# Fitting a minibinder to a Paraburkholderia DUF6984 protein

A site that mixes nonpolar side chains with acids and histidines poses a problem of balance. A binder gains by covering the hydrophobic surface, but it pays for any polar group that it strips of water and leaves without a partner. The target here, a DUF6984 domain-containing protein from Paraburkholderia, offers such a site on its strands and neighbouring loops.

Target sequence: MWLARRRPPMLNAVDPRADISMLRCLTDGEASFIRAVADKLNSAQRVQLLSDLTLARAEEILNDASLIRFHLAGYERGDDHGQHTYPIEGQLNDSDGTPVHVLLFADLADKLYELEFLRWGDGPLQAPDWASLKLIEGPRHEGQGDIARSRD

Starting minibinder, 64 residues: MIEFKILNDDNITVTIEPIEDNLVRVEIKSPNPTLQISFNIDSDEEKLRRVLELGKFEFEILKQ

Co-folded model of the target and the binder:
Amino acid sequence: MWLARRRPPMLNAVDPRADISMLRCLTDGEASFIRAVADKLNSAQRVQLLSDLTLARAEEILNDASLIRFHLAGYERGDDHGQHTYPIEGQLNDSDGTPVHVLLFADLADKLYELEFLRWGDGPLQAPDWASLKLIEGPRHEGQGDIARSRD
Amino acid sequence: MIEFKILNDDNITVTIEPIEDNLVRVEIKSPNPTLQISFNIDSDEEKLRRVLELGKFEFEILKQ
Repeated sequence: MWLARRRPPMLNAVDPRADISMLRCLTDGEASFIRAVADKLNSAQRVQLLSDLTLARAEEILNDASLIRFHLAGYERGDDHGQHTYPIEGQLNDSDGTPVHVLLFADLADKLYELEFLRWGDGPLQAPDWASLKLIEGPRHEGQGDIARSRD
Repeated sequence: MIEFKILNDDNITVTIEPIEDNLVRVEIKSPNPTLQISFNIDSDEEKLRRVLELGKFEFEILKQ
């Protein structure tokens, strides 16, 4: 058994090098995927996700861009780093034909948080082929589907 | 800290590499297929669970 203590919660100090204006814009593939996810959500969640998308800039956490963290203009995330999936996921091919699964995450305040590519093969993510994207229903969490749900 | 067990295959290798203070890369290799994931030590149980489900691993996540 291995133990790692949680770091004490910290107020996010403004780091000049974490200036959101220095982060890249989302690619067309990233933005189109997020819009496609939003299109499948209930109306309140759709509005929230589309609003977050308009404010988002991207930080590539890993060198192969397989984990991307979004930063939203005017929003400071809490010091709790919890997250949960959106209920719509993607499958696509990497440039070498290797299957890739795509997960989108919200933070505990239901704000757009991270995008992760799961490559089902050896080696790093190469270049996702967004034209091969298929949307998949993933698990729904009770809070994601309960608010303002009318029929269908 | 998240602890987990893979229950279903003798030939699974799990490698854990630190990336940042609260982020480790976990690579799970099986005879079919090779899987790489990255998750935050403090908060990424849902990522781990979803990835393990997608890979059709039998697993148990141990509470801290």

Each round makes one or more swaps in the parent sequence, meaning the best design so far, and is judged against it. The structures and binding effects are all computed estimates that only experiments could confirm.

## The binder's helix, loops and first strand

Round 1 makes I2F/G55I, and predicted binding is essentially unchanged. Neither Ile2 nor Phe2, on the binder's first strand, keeps contact with the target. On the helix, Gly55 only grazes the target's Trp120, whereas Ile55 rests against it. The binder also docks differently, so the extra contact belongs to another arrangement and brings no net gain. The parent sequence stays.

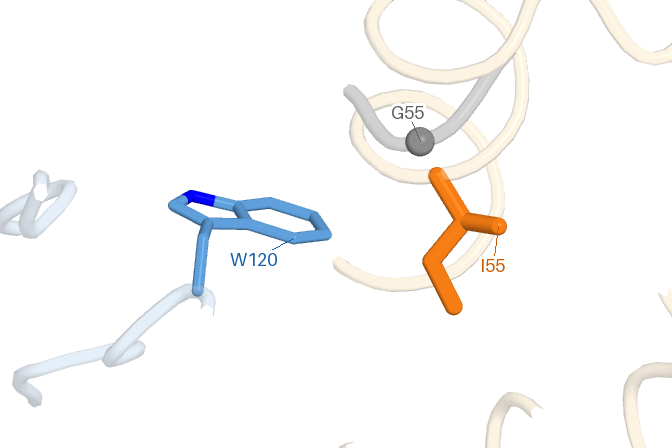
G55I beside the target's Trp120, with the old residue in gray, the new side chain in orange and the target's residue in blue. Throughout, dashed lines are the polar contacts of just the one model drawn; a bond that most other predictions lack is treated as absent in the text.

With E3Y/N22E in round 2, predicted binding is far weaker. In the parent sequence, Glu3 brushes the target's Trp2 and the loop residue Asn22 lies against the target's Arg7. The variant cannot be placed reliably, so there are no new contacts to explain the loss, and both swaps are dropped.

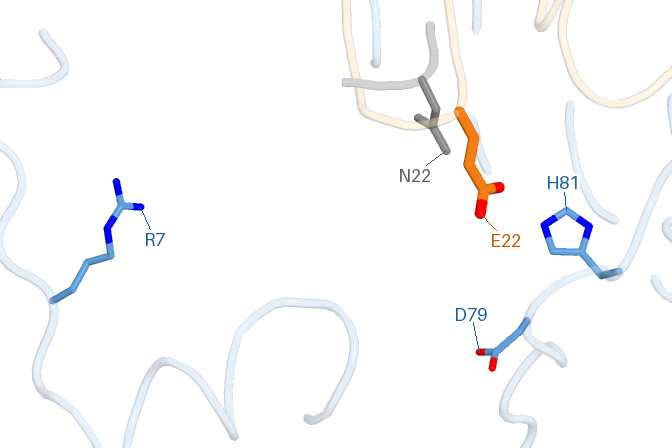
N22E with the target's Arg7, Asp79 and His81.

Round 3, T34N/S43L, weakens predicted binding and is discarded. Thr34, on the binder's fourth strand, pairs its backbone with the target's Gly121 and hydrogen-bonds to Asp122 next door. The binder's loop residue Ser43 bonds to the target backbone at His81 and Gly82. Leucine has no hydroxyl for that job, but the variant's position is uncertain and either swap could be responsible.

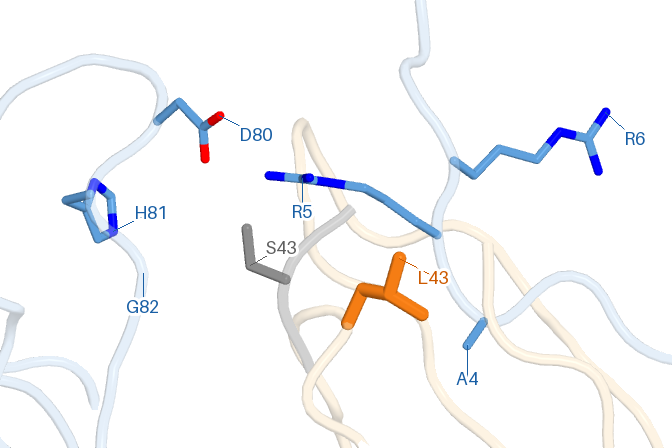
S43L with target residues including Asp80, His81 and Gly82.

K47Y follows in round 4 and gives weaker predicted binding. From the binder's helix, Lys47 lies against the target's Phe105 and forms a salt bridge with its Glu116. Lysine suits this mixed patch, being a hydrocarbon chain tipped with a positive charge. Tyrosine yields no dependable pose, plausibly because it trades that charge for a bulky ring. Lys47 stays.

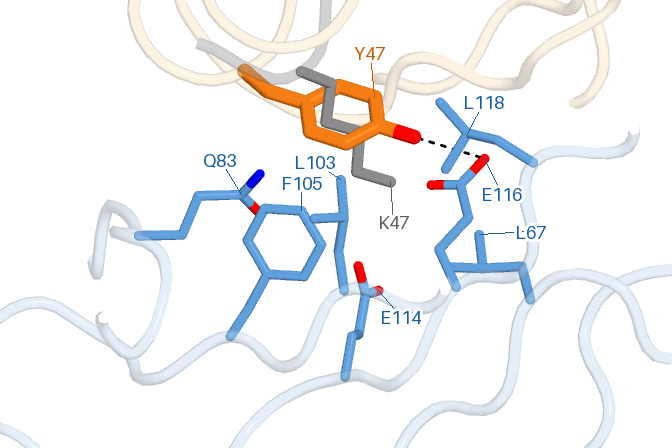
K47Y among target residues including Phe105, Glu114 and Glu116.

## The fourth strand and the N-terminal end

Round 5 pairs P33M/L35Y, and predicted binding comes out weaker. The binder's Pro33 and Leu35, both on the fourth strand, sit against the target's Trp120. Larger side chains may crowd that indole ring, although without a settled pose this is only a guess. Neither swap is kept.

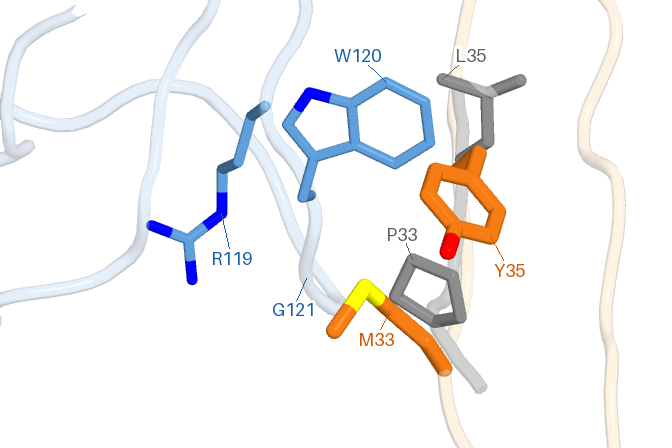
P33M/L35Y laid onto the earlier design's pose, near the target's Arg119, Trp120 and Gly121.

P33K alone, in round 6, leaves predicted binding about level. Lys33 gives up proline's contact with the target's Trp120 and finds no lasting partner, and the binder shifts. The proline contact therefore looks dispensable, which casts some suspicion on L35Y in the previous round. The parent sequence is retained.

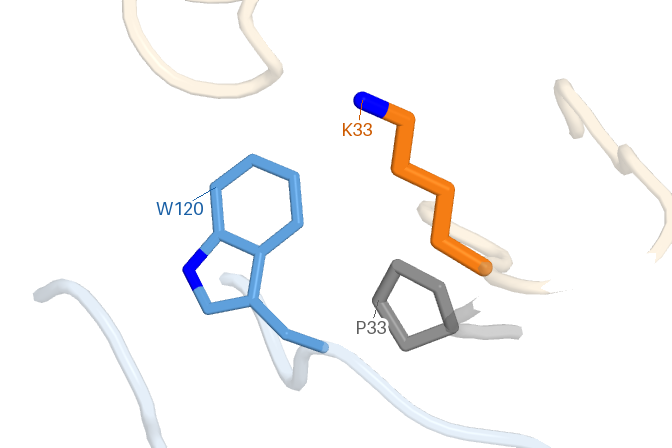
P33K next to the target's Trp120.

In round 7, E3G makes no appreciable difference to predicted binding and is not adopted. The binder's Glu3 had only a glancing contact with the target's Trp2, and glycine has no steady one. Losing this glutamate is thus unlikely to explain round 2, leaving the incoming tyrosine, N22E or their combination.

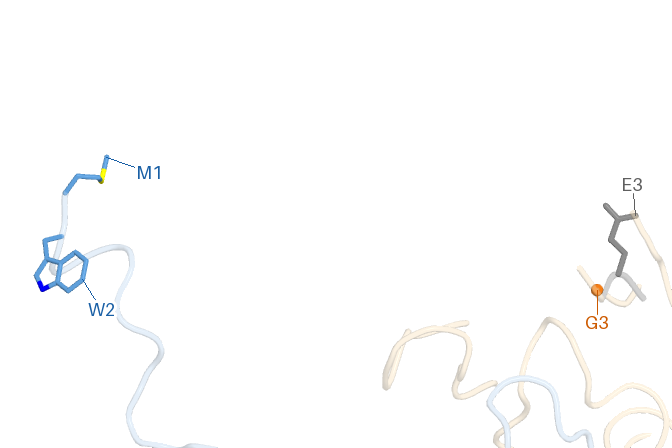
E3G near the target's Met1 and Trp2.

Round 8 brings I37F, and predicted binding is far stronger. On the binder's fourth strand, Ile37 lay against the target's Leu118, yet Phe37 only skims that leucine and the nearby Glu116. The binder's Thr34 also loses its packing against the target's Gly121. These contacts do not explain the gain. Perhaps the ring helps the binder's own strand and helix sit together favorably. Phe37 enters the parent sequence.

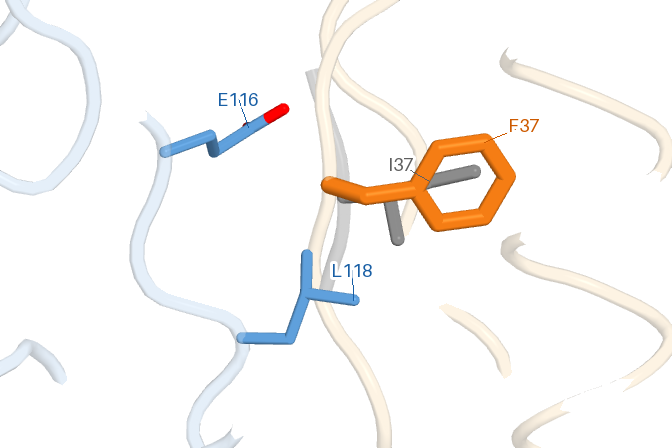
I37F with the target's Glu116 and Leu118.

After Q36N in round 9, predicted binding is much weaker. Gln36, on the same binder strand, hydrogen-bonds to the backbone of the target's Gly123, and the variant has no trustworthy placement. Asparagine carries the same amide on a chain one methylene shorter, so reach is a likely issue. Gln36 is kept.

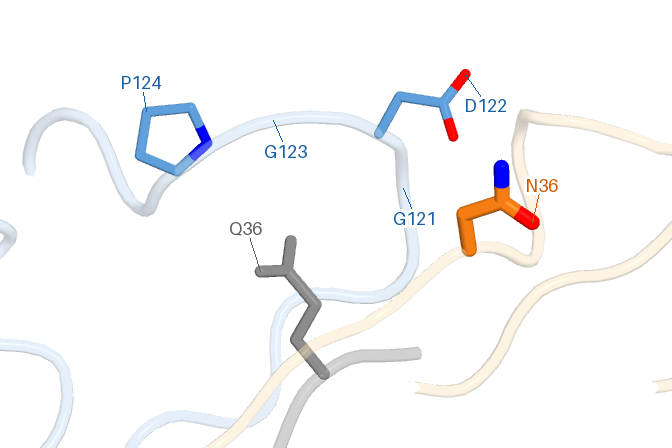
Q36N laid onto the earlier design's pose, beside the target's Gly121, Asp122, Gly123 and Pro124.

Round 10 tries P33G/F37I, with far weaker predicted binding. The binder's Gly33 loses touch with the target's Trp120, while Ile37 regains its packing against the target's Leu118. Undoing round 8 probably accounts for much of the drop, though a flexible glycine could also loosen the strand. The pair is set aside.

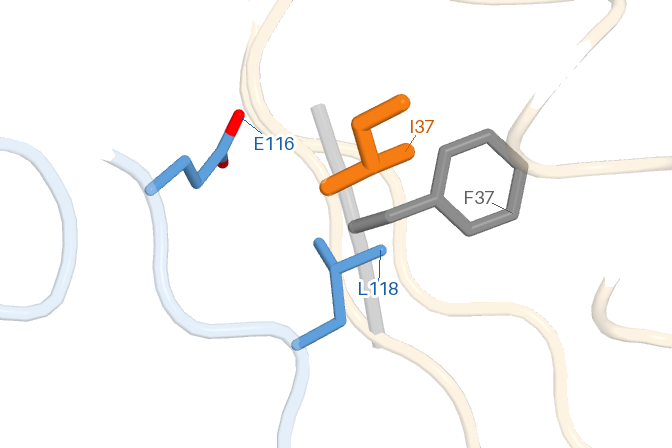
F37I with the target's Glu116 and Leu118.

## Around the target's Trp120

P33D, in round 11, strengthens predicted binding and is carried forward. The binder's Asp33 makes only fleeting contact with the target's Trp120, where proline lay against the ring, and it gains no salt bridge or hydrogen bond to the target. The contacts leave the benefit unexplained, but again suggest that this position need not cover the tryptophan.

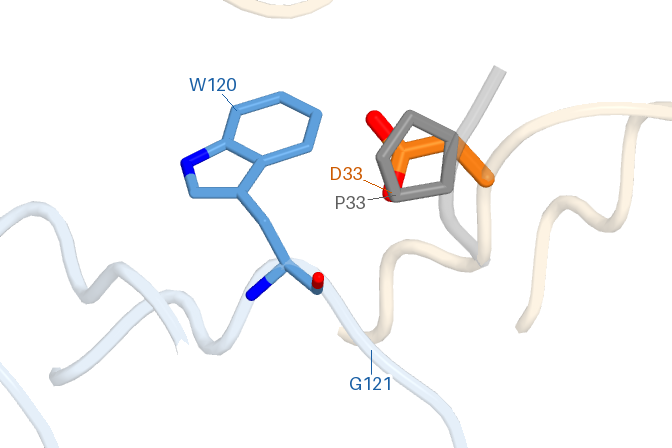
P33D beside the target's Trp120 and Gly121.

Round 12 introduces G55K, and predicted binding is far weaker. The binder's Lys55 leans on the target's Trp120, which glycine scarcely reached. Isoleucine was tolerated here in round 1, albeit in another sequence and pose, so size alone may not be the trouble. Partly burying a charge is one possible cost. Gly55 remains.

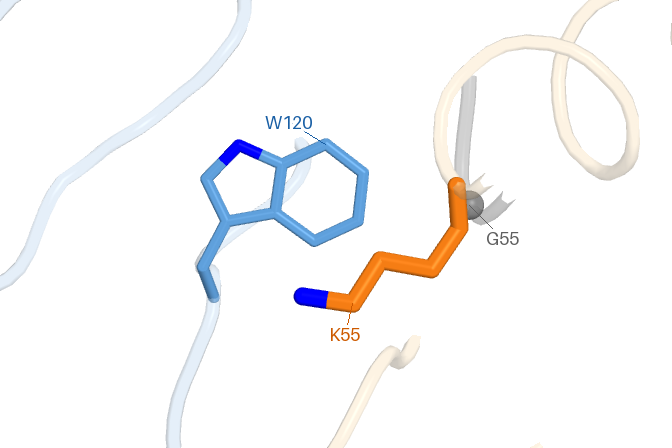
G55K next to the target's Trp120.

For T34V/F37T in round 13, the prediction is much weaker binding. The binder's Val34 preserves the backbone pairing with the target's Gly121 and the local packing, but it lacks a hydroxyl and loses the hydrogen bond to the target's Asp122. The binder's Thr37 gains a bond to the target's Glu116 as its neighbour Ser38 loses one, and the pose shifts. Removing Phe37 is a likely contributor, but the effects cannot be separated, and both swaps are rejected.

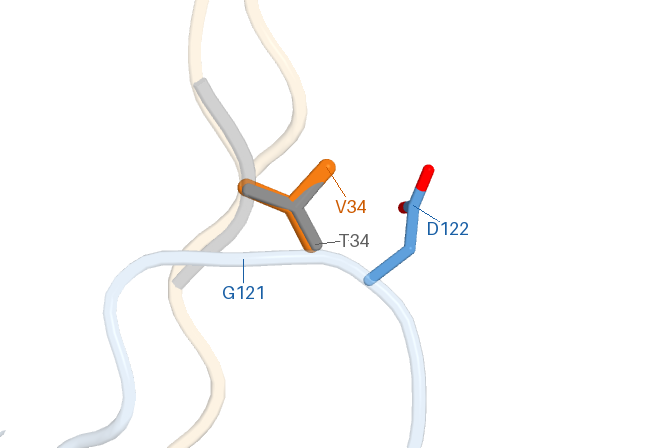
T34V with the target's Gly121 and Asp122.

Round 14, L35D, makes predicted binding far weaker. The binder's Leu35 lay against the target's Trp120, and with aspartate no convincing pose emerges. A short, charged side chain probably pays heavily to shed water here while covering little of the ring. The residue that helped at position 33 is costly just two places along, and Leu35 stays.

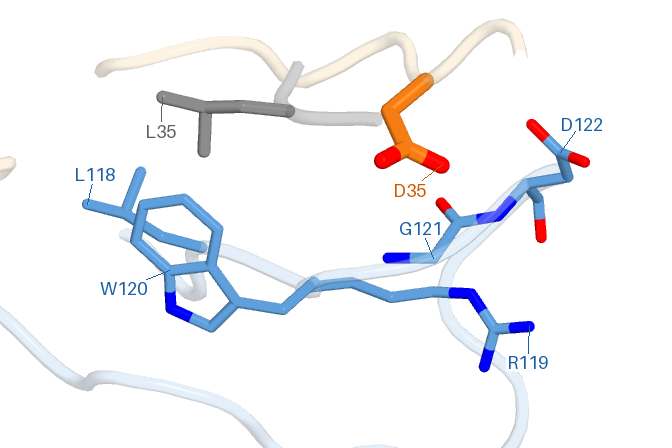
L35D laid onto the earlier design's pose, near target residues including Leu118 and Trp120.

## The helix against the target's strands

Round 15 makes V51I/L54I, and predicted binding is stronger. On the binder's helix, Val51 touched the target's Leu118, and the larger Ile51 reaches its Leu103 as well. The binder's Ile54 keeps leucine's contacts with the target's His101 and Leu103 but lets go of Trp120, while the binder's Leu35 now also meets the target's Leu118. This looks like a closer fit over the hydrophobic patch, though neither swap can claim the credit alone. Both join the parent sequence.

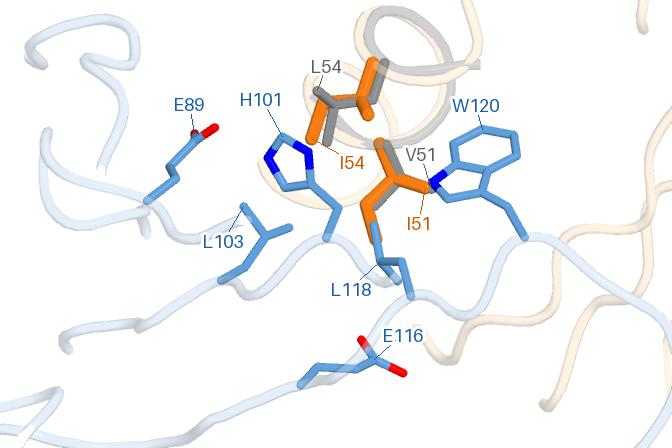
V51I/L54I among target residues including His101, Leu103, Leu118 and Trp120.

With E46V/R50N in round 16, predicted binding weakens. The binder's Glu46 only brushed the target's Gln83, His84 and His141, and valine is similarly peripheral. The binder's Arg50, however, formed a salt bridge with the target's Glu89 and rested on its Pro139. Asn50 loses the bridge and merely grazes the target's Thr85 and Pro139, making it the likelier cause. The parent sequence stands.

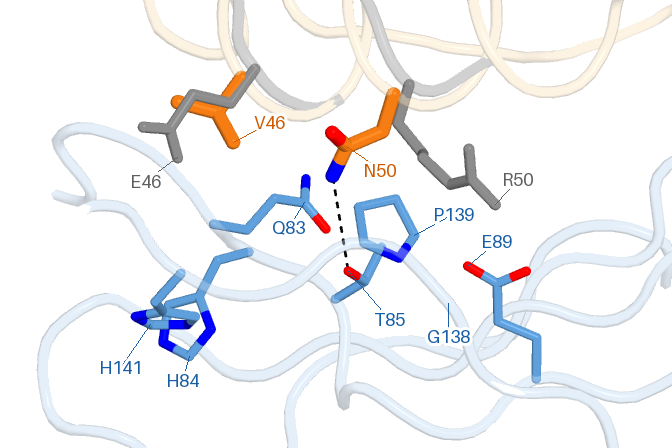
E46V/R50N with target residues including Gln83, Thr85, Glu89 and Pro139.

I51T in round 17 gives weaker predicted binding. The binder's Thr51 still meets the target's Leu118 but no longer reaches Leu103. The binder's Ile54 picks up contact with Leu118 as Leu35 loses it. Threonine is branched like isoleucine but smaller and polar, which probably suits these target leucines poorly, and Ile51 is retained.

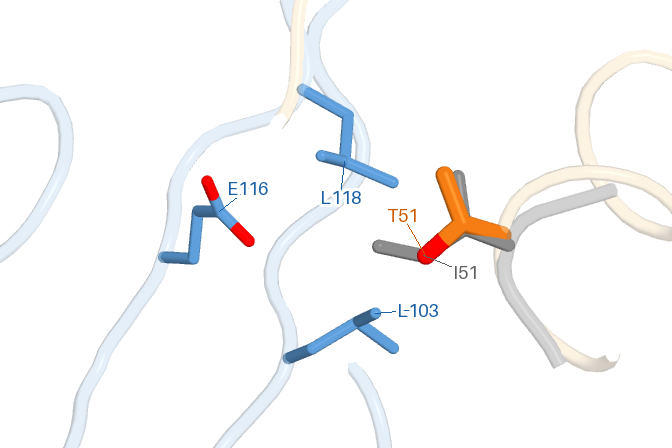
I51T with the target's Leu103, Glu116 and Leu118.

Round 18 tests E46S/R50K, and binding is predicted to be weaker. The binder's Ser46 replaces glutamate's light contacts with a hydrogen bond to the target's Gln83 backbone. Its Lys50 keeps the salt bridge with the target's Glu89 but lies against Thr85 instead of Pro139. Elsewhere, the binder's Asn40 gains contact with the target's His81, while the binder's Asp44 loses its hydrogen bond and packing with Gln83. Preserving the charge at position 50 apparently does not offset this rearrangement, and neither swap is kept.

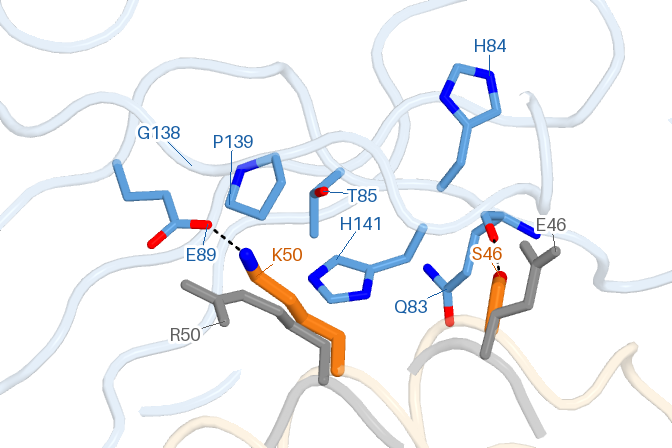
E46S/R50K with target residues including Gln83, Thr85, Glu89 and Pro139.

## The interface as a whole

The best design overall carries P33D/I37F/V51I/L54I. Its interface is modelled with confidence, and its predicted binding is far stronger than that of the starting minibinder.

Final sequence: MIEFKILNDDNITVTIEPIEDNLVRVEIKSPNDTLQFSFNIDSDEEKLRRILEIGKFEFEILKQ

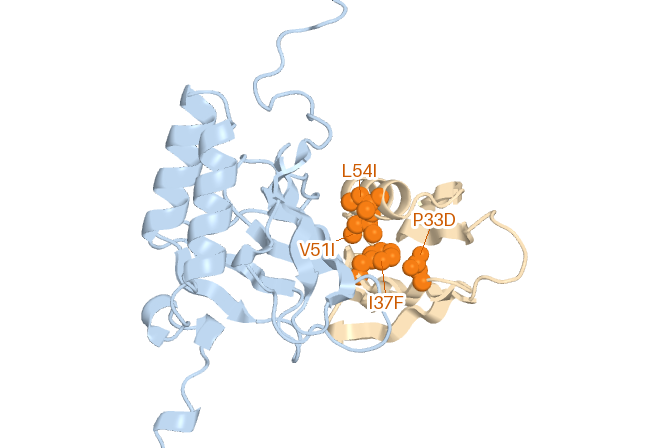
The whole final complex, with the target in pale blue, the binder in pale orange and the side chains that differ from the start as orange spheres.

The predictions favor a binder that covers the target's Leu103, Leu118 and Trp120 with aliphatic side chains: leucine at binder position 35 and the isoleucine pair at 51 and 54. They also favor phenylalanine at 37 and aspartate at 33, although direct contacts explain neither preference.

Around this core, the favored polar groups have the reach and charge to meet particular partners. The binder's Thr34 and Gln36 hold the target loop from Gly121 to Gly123. Its Lys47 bridges to the target's Glu114 and Glu116, its Arg50 pairs with the target's Glu89, and its Asp44 bonds to the target's Gln83. The binder's Ile19, Glu20, Arg25, Lys29 and Ser38 also engage the target in the final model, but their importance is untested.

The predictions argue against aspartate at binder position 35, threonine at 51 and lysine at 55, all of which bring polar groups to the hydrophobic patch. They also discourage shortening Gln36, trading Lys47 for tyrosine or giving up Phe37. With less certainty, since those swaps came in pairs, they favor leaving the binder's Asn22, Thr34, Ser43, Glu46 and Arg50 as they are.